The target is an mRNA interferase from Bacillota.

Target sequence: MVNKWEIYFCNLNPTQGSEQQGKRPVLVISNDAVNHVLPVSTVLPLSSVKAGHKVYPTEVFLSSKTSGLPKDSVAMCQQIRTLSHDRFENLVSTLQDVDLQDEIKEALRQYLEL

Starting nanobody, numbered sequentially along the chain: QVQLQESGGGLVQPGSSLRLSCAASGFTFEDYFMHWVRQAPGKGPEWVSSIYGENTLINYATSVKGRFSISRDNPSKTLYLQMNSLRPEDSAVYYCARGKSTSNYTGPRFLPYRGQGTQVTVSS

Predicted complex (target, then binder):
């Protein structure tokens, strides 16, 4: 069962153009009423960061401790995607920091002009 | 208890340089993005720059890129802003700031921790 604020590995392929591709960690941002009823969930893909990486305003930084992933990463609002539950592989962690959850929601709100 | 104390402001002429410092205490400094925000009279706060890690993830507002340089010294829990080629429009109170979480997010409601600020005035 997929729940909001969980991080999973998902296969994002097939993709086209500049879409985020490959097998990647994703953060579930759809609400649980939908996650538990529909066969899809909406996610933000995560991308690892390196020294010198420019973190865009549409991205939210997640430390490795916060995400449970081996590297620091960013959640990319601009790559928001709805995925079939068939694409969801292993659960990595759940984001429990309420302030971080609120920051991700606000970044999405700004990106989508809601 | 989070405490931030800015220093290094002053009155200078256009084209001059200043270095601001911010002493931090009450939290694990190295775990957080740190930010500089400035506020000119009659204007809302303006994000200037952000930094994380061992000076490894750095962003600047377009208005200061190429002129300002942010850095931090994690052992001394100190944030710096080197300001070169200062202009009259850089005149503001400069605040050292931290967000609610360890993220980079800089929305106005999400930088609640800041010091009392240090005044920078650039005039002929």

All structures and binding effects described here are computed predictions, with no laboratory measurement behind them.

Round 1 applies T56S+S101G to the starting design, and predicted affinity rises sharply. In CDR2, Ser56 does what threonine did, resting against target Ala51 and sharing a backbone hydrogen bond with Gly52. In CDR3, Gly101 gives up serine's contacts with target Asp99 and Leu100 and its side-chain hydrogen bond to Glu103, but keeps the backbone one. Nearby, binder Lys100 gains a salt bridge to target Asp102, and the backbone of binder Ser103 now bonds to Glu103. Glycine may let the loop settle against this acidic helix, though this round alone cannot separate the mutations. The double mutant becomes the reference, the best design so far and the base for further mutations.

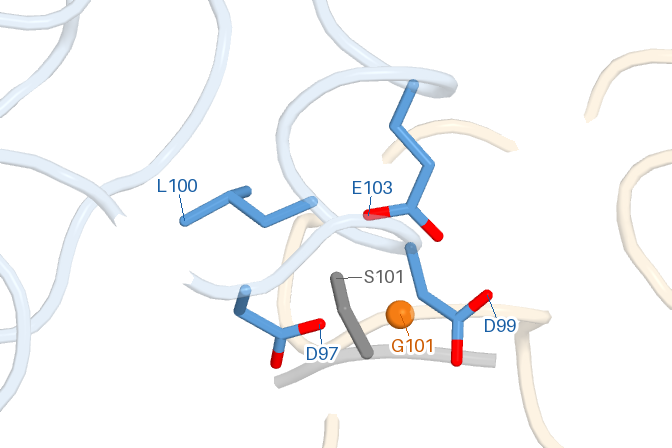
S101G beside target Asp97, Asp99, Leu100 and Glu103, with the old side chain in gray, the new in orange and target residues in blue. Dashes in these pictures mark polar contacts in a single prediction; the discussion ignores those that don't recur across predictions.

Round 2 tries G107S, which ranks worse than the reference. Neither glycine nor serine at this CDR3 position makes lasting contact with the target, and binder Arg109 even gains a salt bridge to target Glu106. The contacts do not explain the loss, and Gly107 stays.

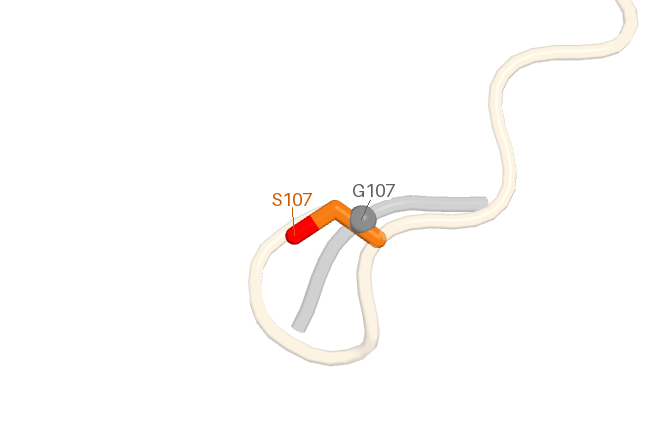
G107S, with no target residue near enough to draw.

With G101Y+T102N in round 3, predicted affinity falls steeply. In the reference, the binder's Gly101 backbone bonds to target Glu103, while Thr102 only grazes target Phe61, Thr66, Leu100 and Glu103. The variant cannot be placed reliably on the target and is dropped. A tyrosine ring may not fit where the loop runs so close to the helix, but Asn102 could also contribute.

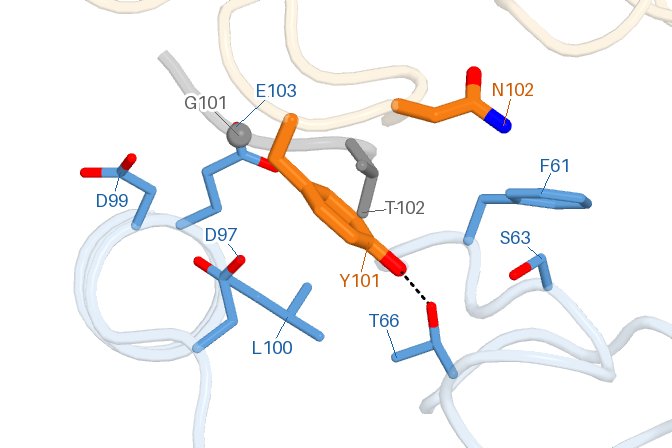
G101Y+T102N among target residues including Phe61, Asp99, Leu100 and Glu103.

Round 4 introduces Y52F+G99P, expected to be a much weaker binder. Phe52 in CDR2 still lies against target Phe61, and Pro99 in CDR3, like the glycine before it, hardly reaches target Glu103. Binder Asn59, however, loses its hydrogen bond to the backbone of target Val55. Either the missing hydroxyl or a stiffer CDR3 base could be responsible, and neither mutation is kept.

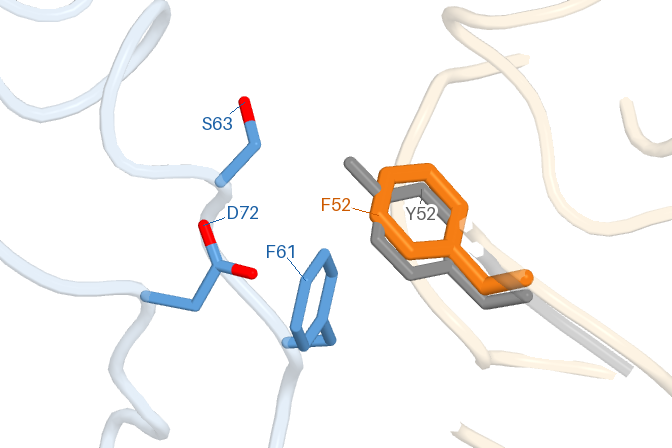
Y52F with target Phe61, Ser63 and Asp72.

S56T, in round 5, leaves predicted affinity about level. Both residues touch target Ala51 and bond to Gly52 through the backbone, so the extra methyl group appears unimportant. Because this variant differs from the start only by S101G, it points to the glycine as the source of the gain in round 1. The reference keeps Ser56.

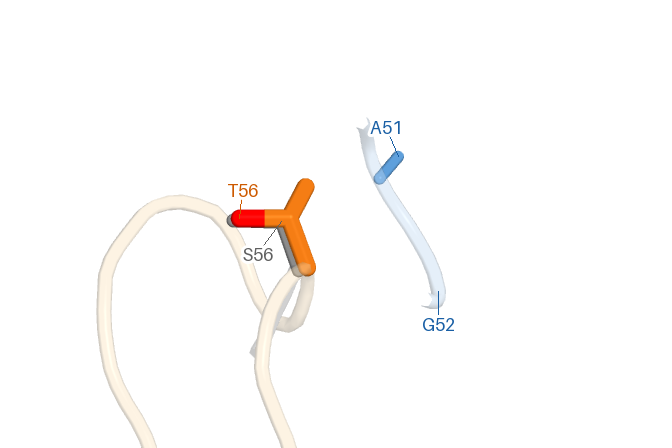
S56T next to target Ala51 and Gly52.

Round 6 tests Y105H, and the design ranks far worse. Tyr105 in CDR3 lies along target Glu103, Glu106 and Ala107. Histidine keeps Ala107 but trades the two glutamates for contact with target Val60 and a hydrogen bond to the Glu59 backbone. Its neighbors shift too: binder Ser103 loses its side-chain bond to Glu103 as Thr102 gains a backbone one, and binder Phe110 moves from target Asp102 to Gln110. A more polar ring seems a poor match for the nonpolar patch at Val60 and Ala107, and it is not adopted.

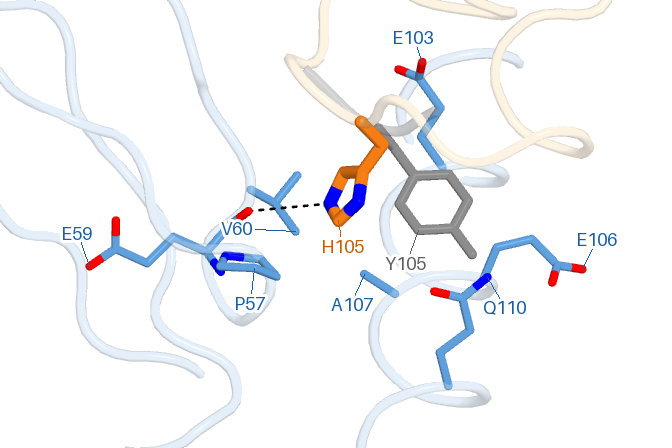
Y105H with target residues including Glu59, Val60, Glu103, Glu106 and Ala107.

In round 7, R109H ranks about the same as the reference. The binder's Arg109, in CDR3, only brushes target Glu106, and histidine makes no persistent contact. This side chain seems to contribute little, and the reference is unchanged.

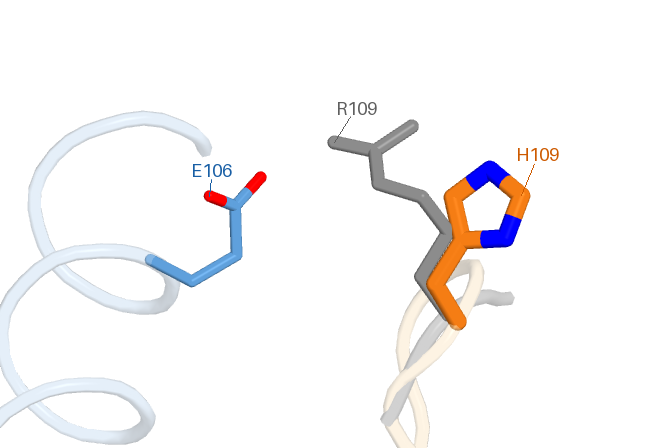
R109H near target Glu106.

Round 8 makes Y105V, and predicted affinity rises. Valine retains tyrosine's contacts with target Glu103 and Glu106 while exchanging Ala107 for Val60. The backbone of binder Thr106 gains a hydrogen bond to target Gln110, although binder Asn104 no longer leans on target Phe61. A compact hydrophobic group plausibly fits between Val60 and the carbon chains of the glutamates, without histidine's polar atoms. This design is the new reference.

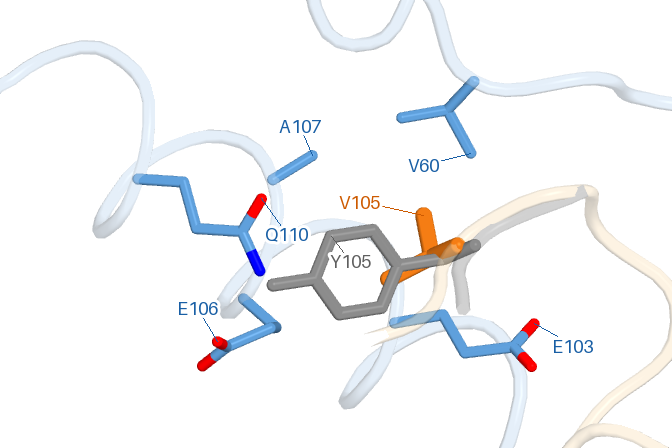
Y105V with target Val60, Glu103, Glu106, Ala107 and Gln110.

D31Y+T102Y, in round 9, is expected to be a far weaker binder. In CDR1, the salt bridge from Asp31 to target Lys65 gives way to simple packing. Tyr102 reaches target Ser63, Lys65 and Thr66, and binder Asn104 again leans on target Phe61, but binder positions 102 and 103 both lose their backbone bonds to target Glu103. The added aromatic surface apparently cannot replace the polar contacts, and the pair is discarded.

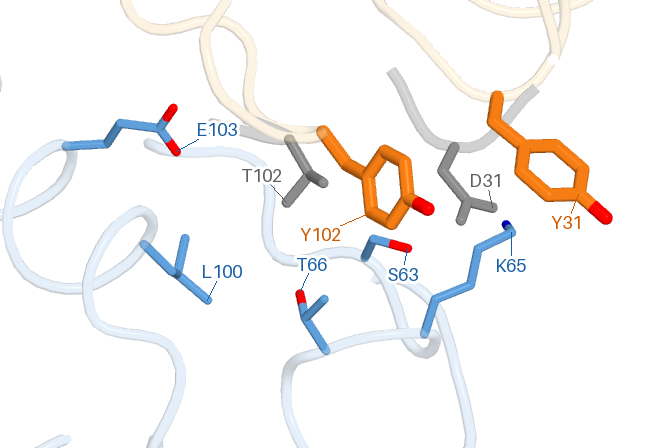
D31Y+T102Y with target Ser63, Lys65, Thr66, Leu100 and Glu103.

Round 10 tries F33I, and predicted affinity falls a long way. Isoleucine in CDR1 still touches target Phe61, but binder Thr106 loses its bond to target Gln110. Binder Ser103 settles against target Glu103, and binder Arg109 pairs with target Glu106 while nearing the like charge of the target's own Arg109. The likely reading is that Phe61 is better served by a broad aromatic partner, which may also help position CDR3. Phe33 stays.

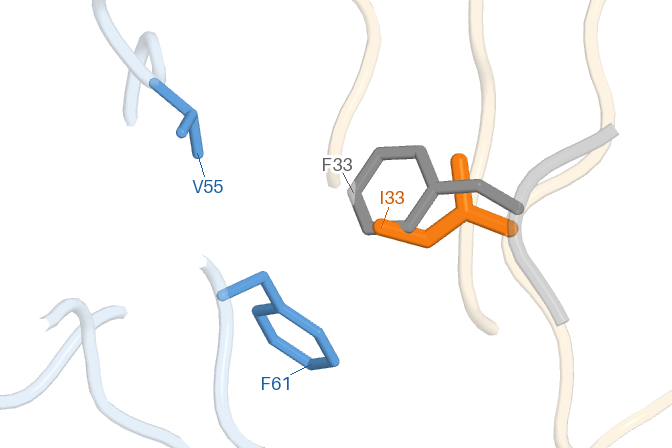
F33I beside target Val55 and Phe61.

Round 11 combines G99L+N104F and ranks much worse. Leu99 now presses on target Glu103. Phe104 keeps asparagine's contact with target Val55 but cannot reproduce its hydrogen bonds to the backbone of Glu59 and Phe61. Binder Lys100 loses its salt bridge, and Val105 parts from target Val60. Binder Ser103 gains a bond to the Phe61 backbone and touches Glu103, but loses its side-chain bond there. Removing the amide from the target strand is a plausible cause, though the leucine may also crowd the loop. Neither is carried forward.

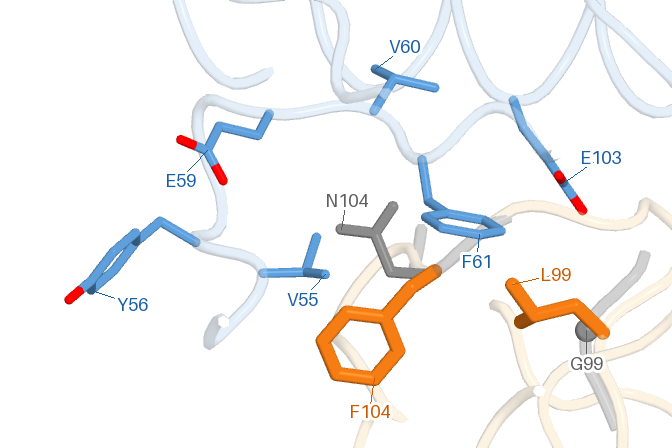
G99L+N104F with target Val55, Tyr56, Glu59, Val60, Phe61 and Glu103.

For L57Y+V105D in round 12, predicted affinity drops heavily. In the reference, CDR2 Leu57 sits against target His53 and Phe61, and binder Val105 against target Val60, Glu103 and Glu106. The variant has no dependable binding arrangement and is set aside. Aspartate would probably be repelled by the glutamates, but its effect cannot be separated from that of the bulkier Tyr57.

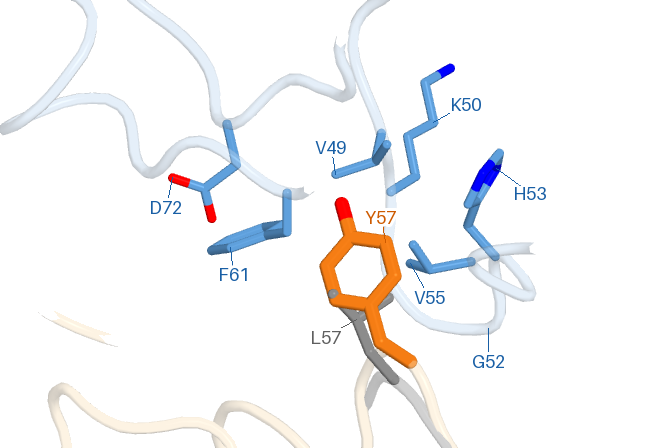
L57Y overlaid on the reference pose, with target residues including His53, Val55 and Phe61.

Round 13 brings F33I+V105Y, which ranks far below the reference. The mutations alter binder contacts with both target Phe61 and the patch around Val60, and the resulting complex is too uncertain to read new contacts from. Each residue has already fared worse in a single comparison, in rounds 10 and 8, so their costs may compound. The reference stands.

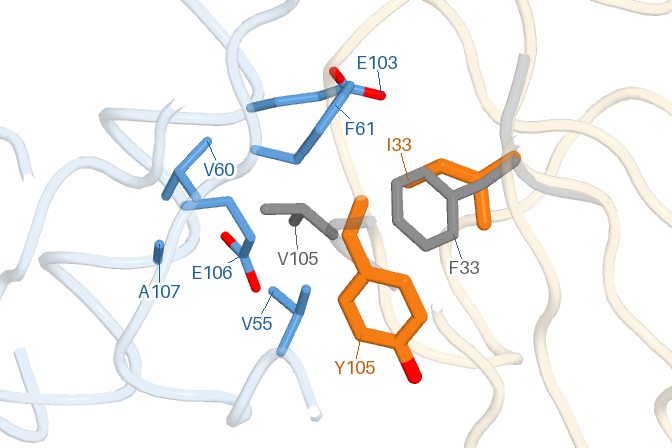
F33I+V105Y overlaid on the reference pose, with target Val55, Val60, Phe61, Glu103, Glu106 and Ala107.

N104D+V105N, in round 14, is expected to be a much weaker binder. No trustworthy placement emerges, so any explanation rests on the old contacts. Asp104 cannot donate hydrogen bonds to the target strand as asparagine can, and it brings negative charge to an acidic surface. Asn105 puts a polar group where valine met target Val60. Either could hurt, and both are dropped.

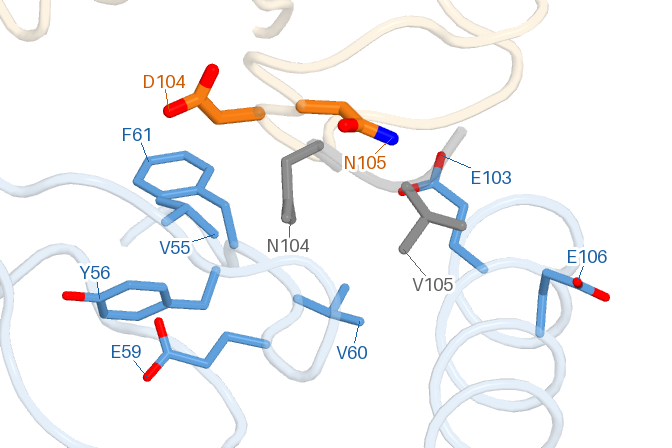
N104D+V105N with target residues including Glu59, Val60, Phe61, Glu103 and Glu106.

Round 15 tests S56D+V105Y, and predicted affinity falls. Asp56 preserves serine's contacts with target Ala51 and Gly52. Tyr105 swaps target Val60 for Ala107, binder Asn104 regains its packing against target Phe61, and binder Thr106 loses its bond to target Gln110. This reverses round 8 and may be enough to explain the decline. The reference keeps Ser56 and Val105.

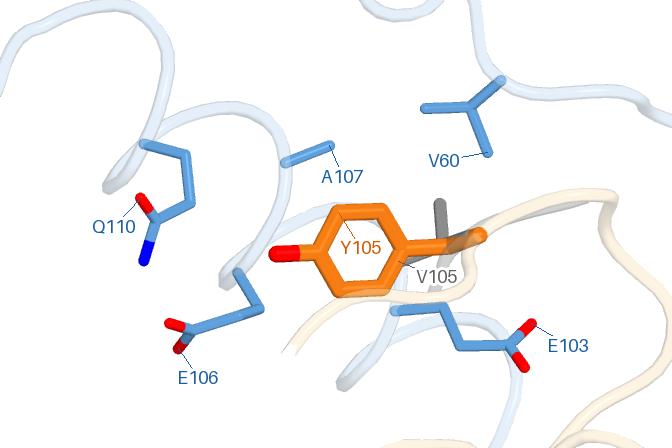
V105Y with target Val60, Glu103, Glu106, Ala107 and Gln110.

In round 16, D31E makes little difference to the ranking. The longer glutamate only skims target Lys65, where aspartate formed a salt bridge. That bridge therefore looks dispensable, and its loss alone is unlikely to explain round 9. Asp31 remains in the reference.

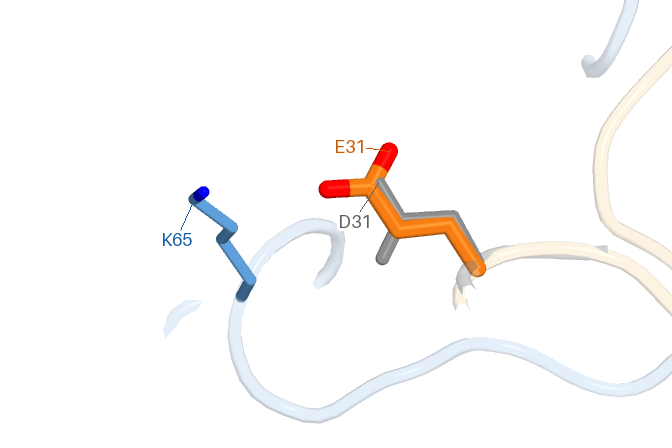
D31E beside target Lys65.

Round 17 makes N59P+N104P, and the design ranks far worse. Binder Asn59, in CDR2, has only glancing contact with target Lys54 and Val55, whereas binder Asn104 bonds to the backbone of target Glu59 and Phe61. The variant finds no reliable position on the target and is not kept. Proline cannot supply those bonds, and at either site it may distort the binder's backbone.

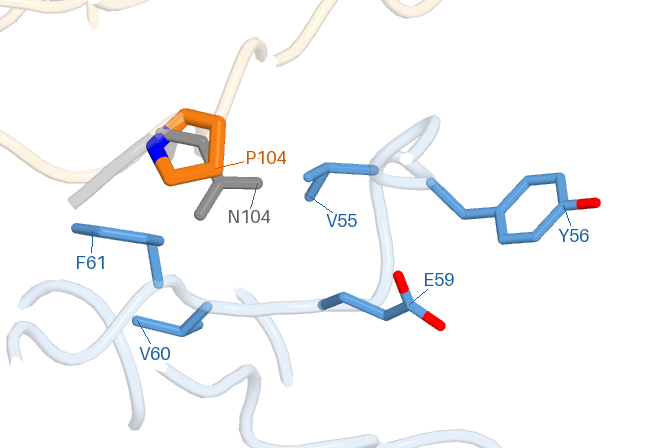
N104P with target Val55, Tyr56, Glu59, Val60 and Phe61.

T102R+N104H, in round 18, is expected to be a weaker binder. Arg102 keeps the backbone bond to target Glu103 and adds a salt bridge to Asp97. His104 keeps asparagine's contacts, also touching target Val60 and bonding to the Tyr56 backbone. Elsewhere, binder Leu57 and Ser103 gain packing against target Val49 and Glu103 respectively. However, binder Ser56 leaves target Ala51 and Gly52, binder Val105 loses Val60, and the Arg109 residues of the two chains draw close. The local gains seem to cost the wider fit, and the reference holds.

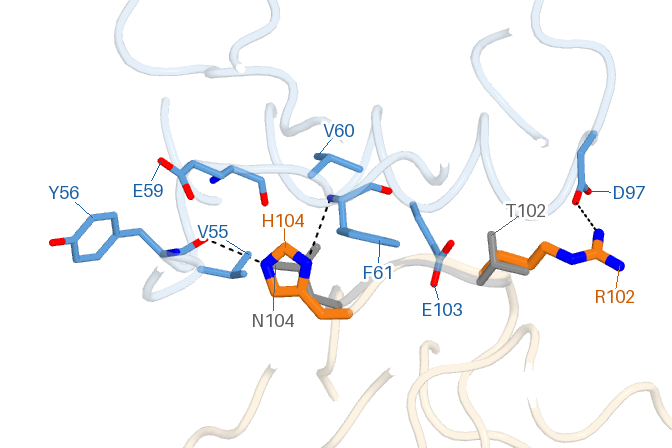
T102R+N104H with target residues including Tyr56, Glu59, Phe61, Asp97 and Glu103.

The best design overall is the round 8 reference, T56S+S101G+Y105V, which ranks far better than the start and has a confidently predicted interface.

Final sequence: QVQLQESGGGLVQPGSSLRLSCAASGFTFEDYFMHWVRQAPGKGPEWVSSIYGENSLINYATSVKGRFSISRDNPSKTLYLQMNSLRPEDSAVYYCARGKGTSNVTGPRFLPYRGQGTQVTVSS

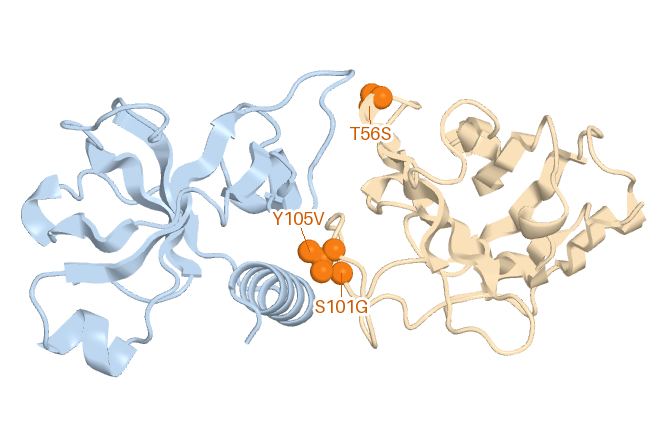
The whole final complex, with the target in pale blue, the binder in pale orange and side chains that differ from the start as orange spheres.

The predictions favor a binder whose CDR3 lies close along the target's acidic helix. That means glycine at 101, backbone hydrogen bonds from positions 101 to 103 to target Glu103, and Lys100 paired with target Asp102. Position 104 does best as an asparagine bonding to the target strand at Glu59 and Phe61, although it is only ever mutated alongside another residue. Position 105 prefers a compact hydrophobic side chain such as valine, reaching target Val60. Around target Phe61, the favored arrangement is an aromatic residue at binder position 33, accompanied by Tyr52 and Leu57.

Binder positions 31, 56 and 109 tolerate the modest swaps tried there alone. The predictions disfavor histidine at 105, isoleucine at 33 and serine at 107. On the less direct evidence of paired mutations, they also argue against bulky residues at 99, 101 and 102, prolines at 59, 99 and 104, and aspartate at 104 or 105. An added salt bridge does not by itself make a design rank better.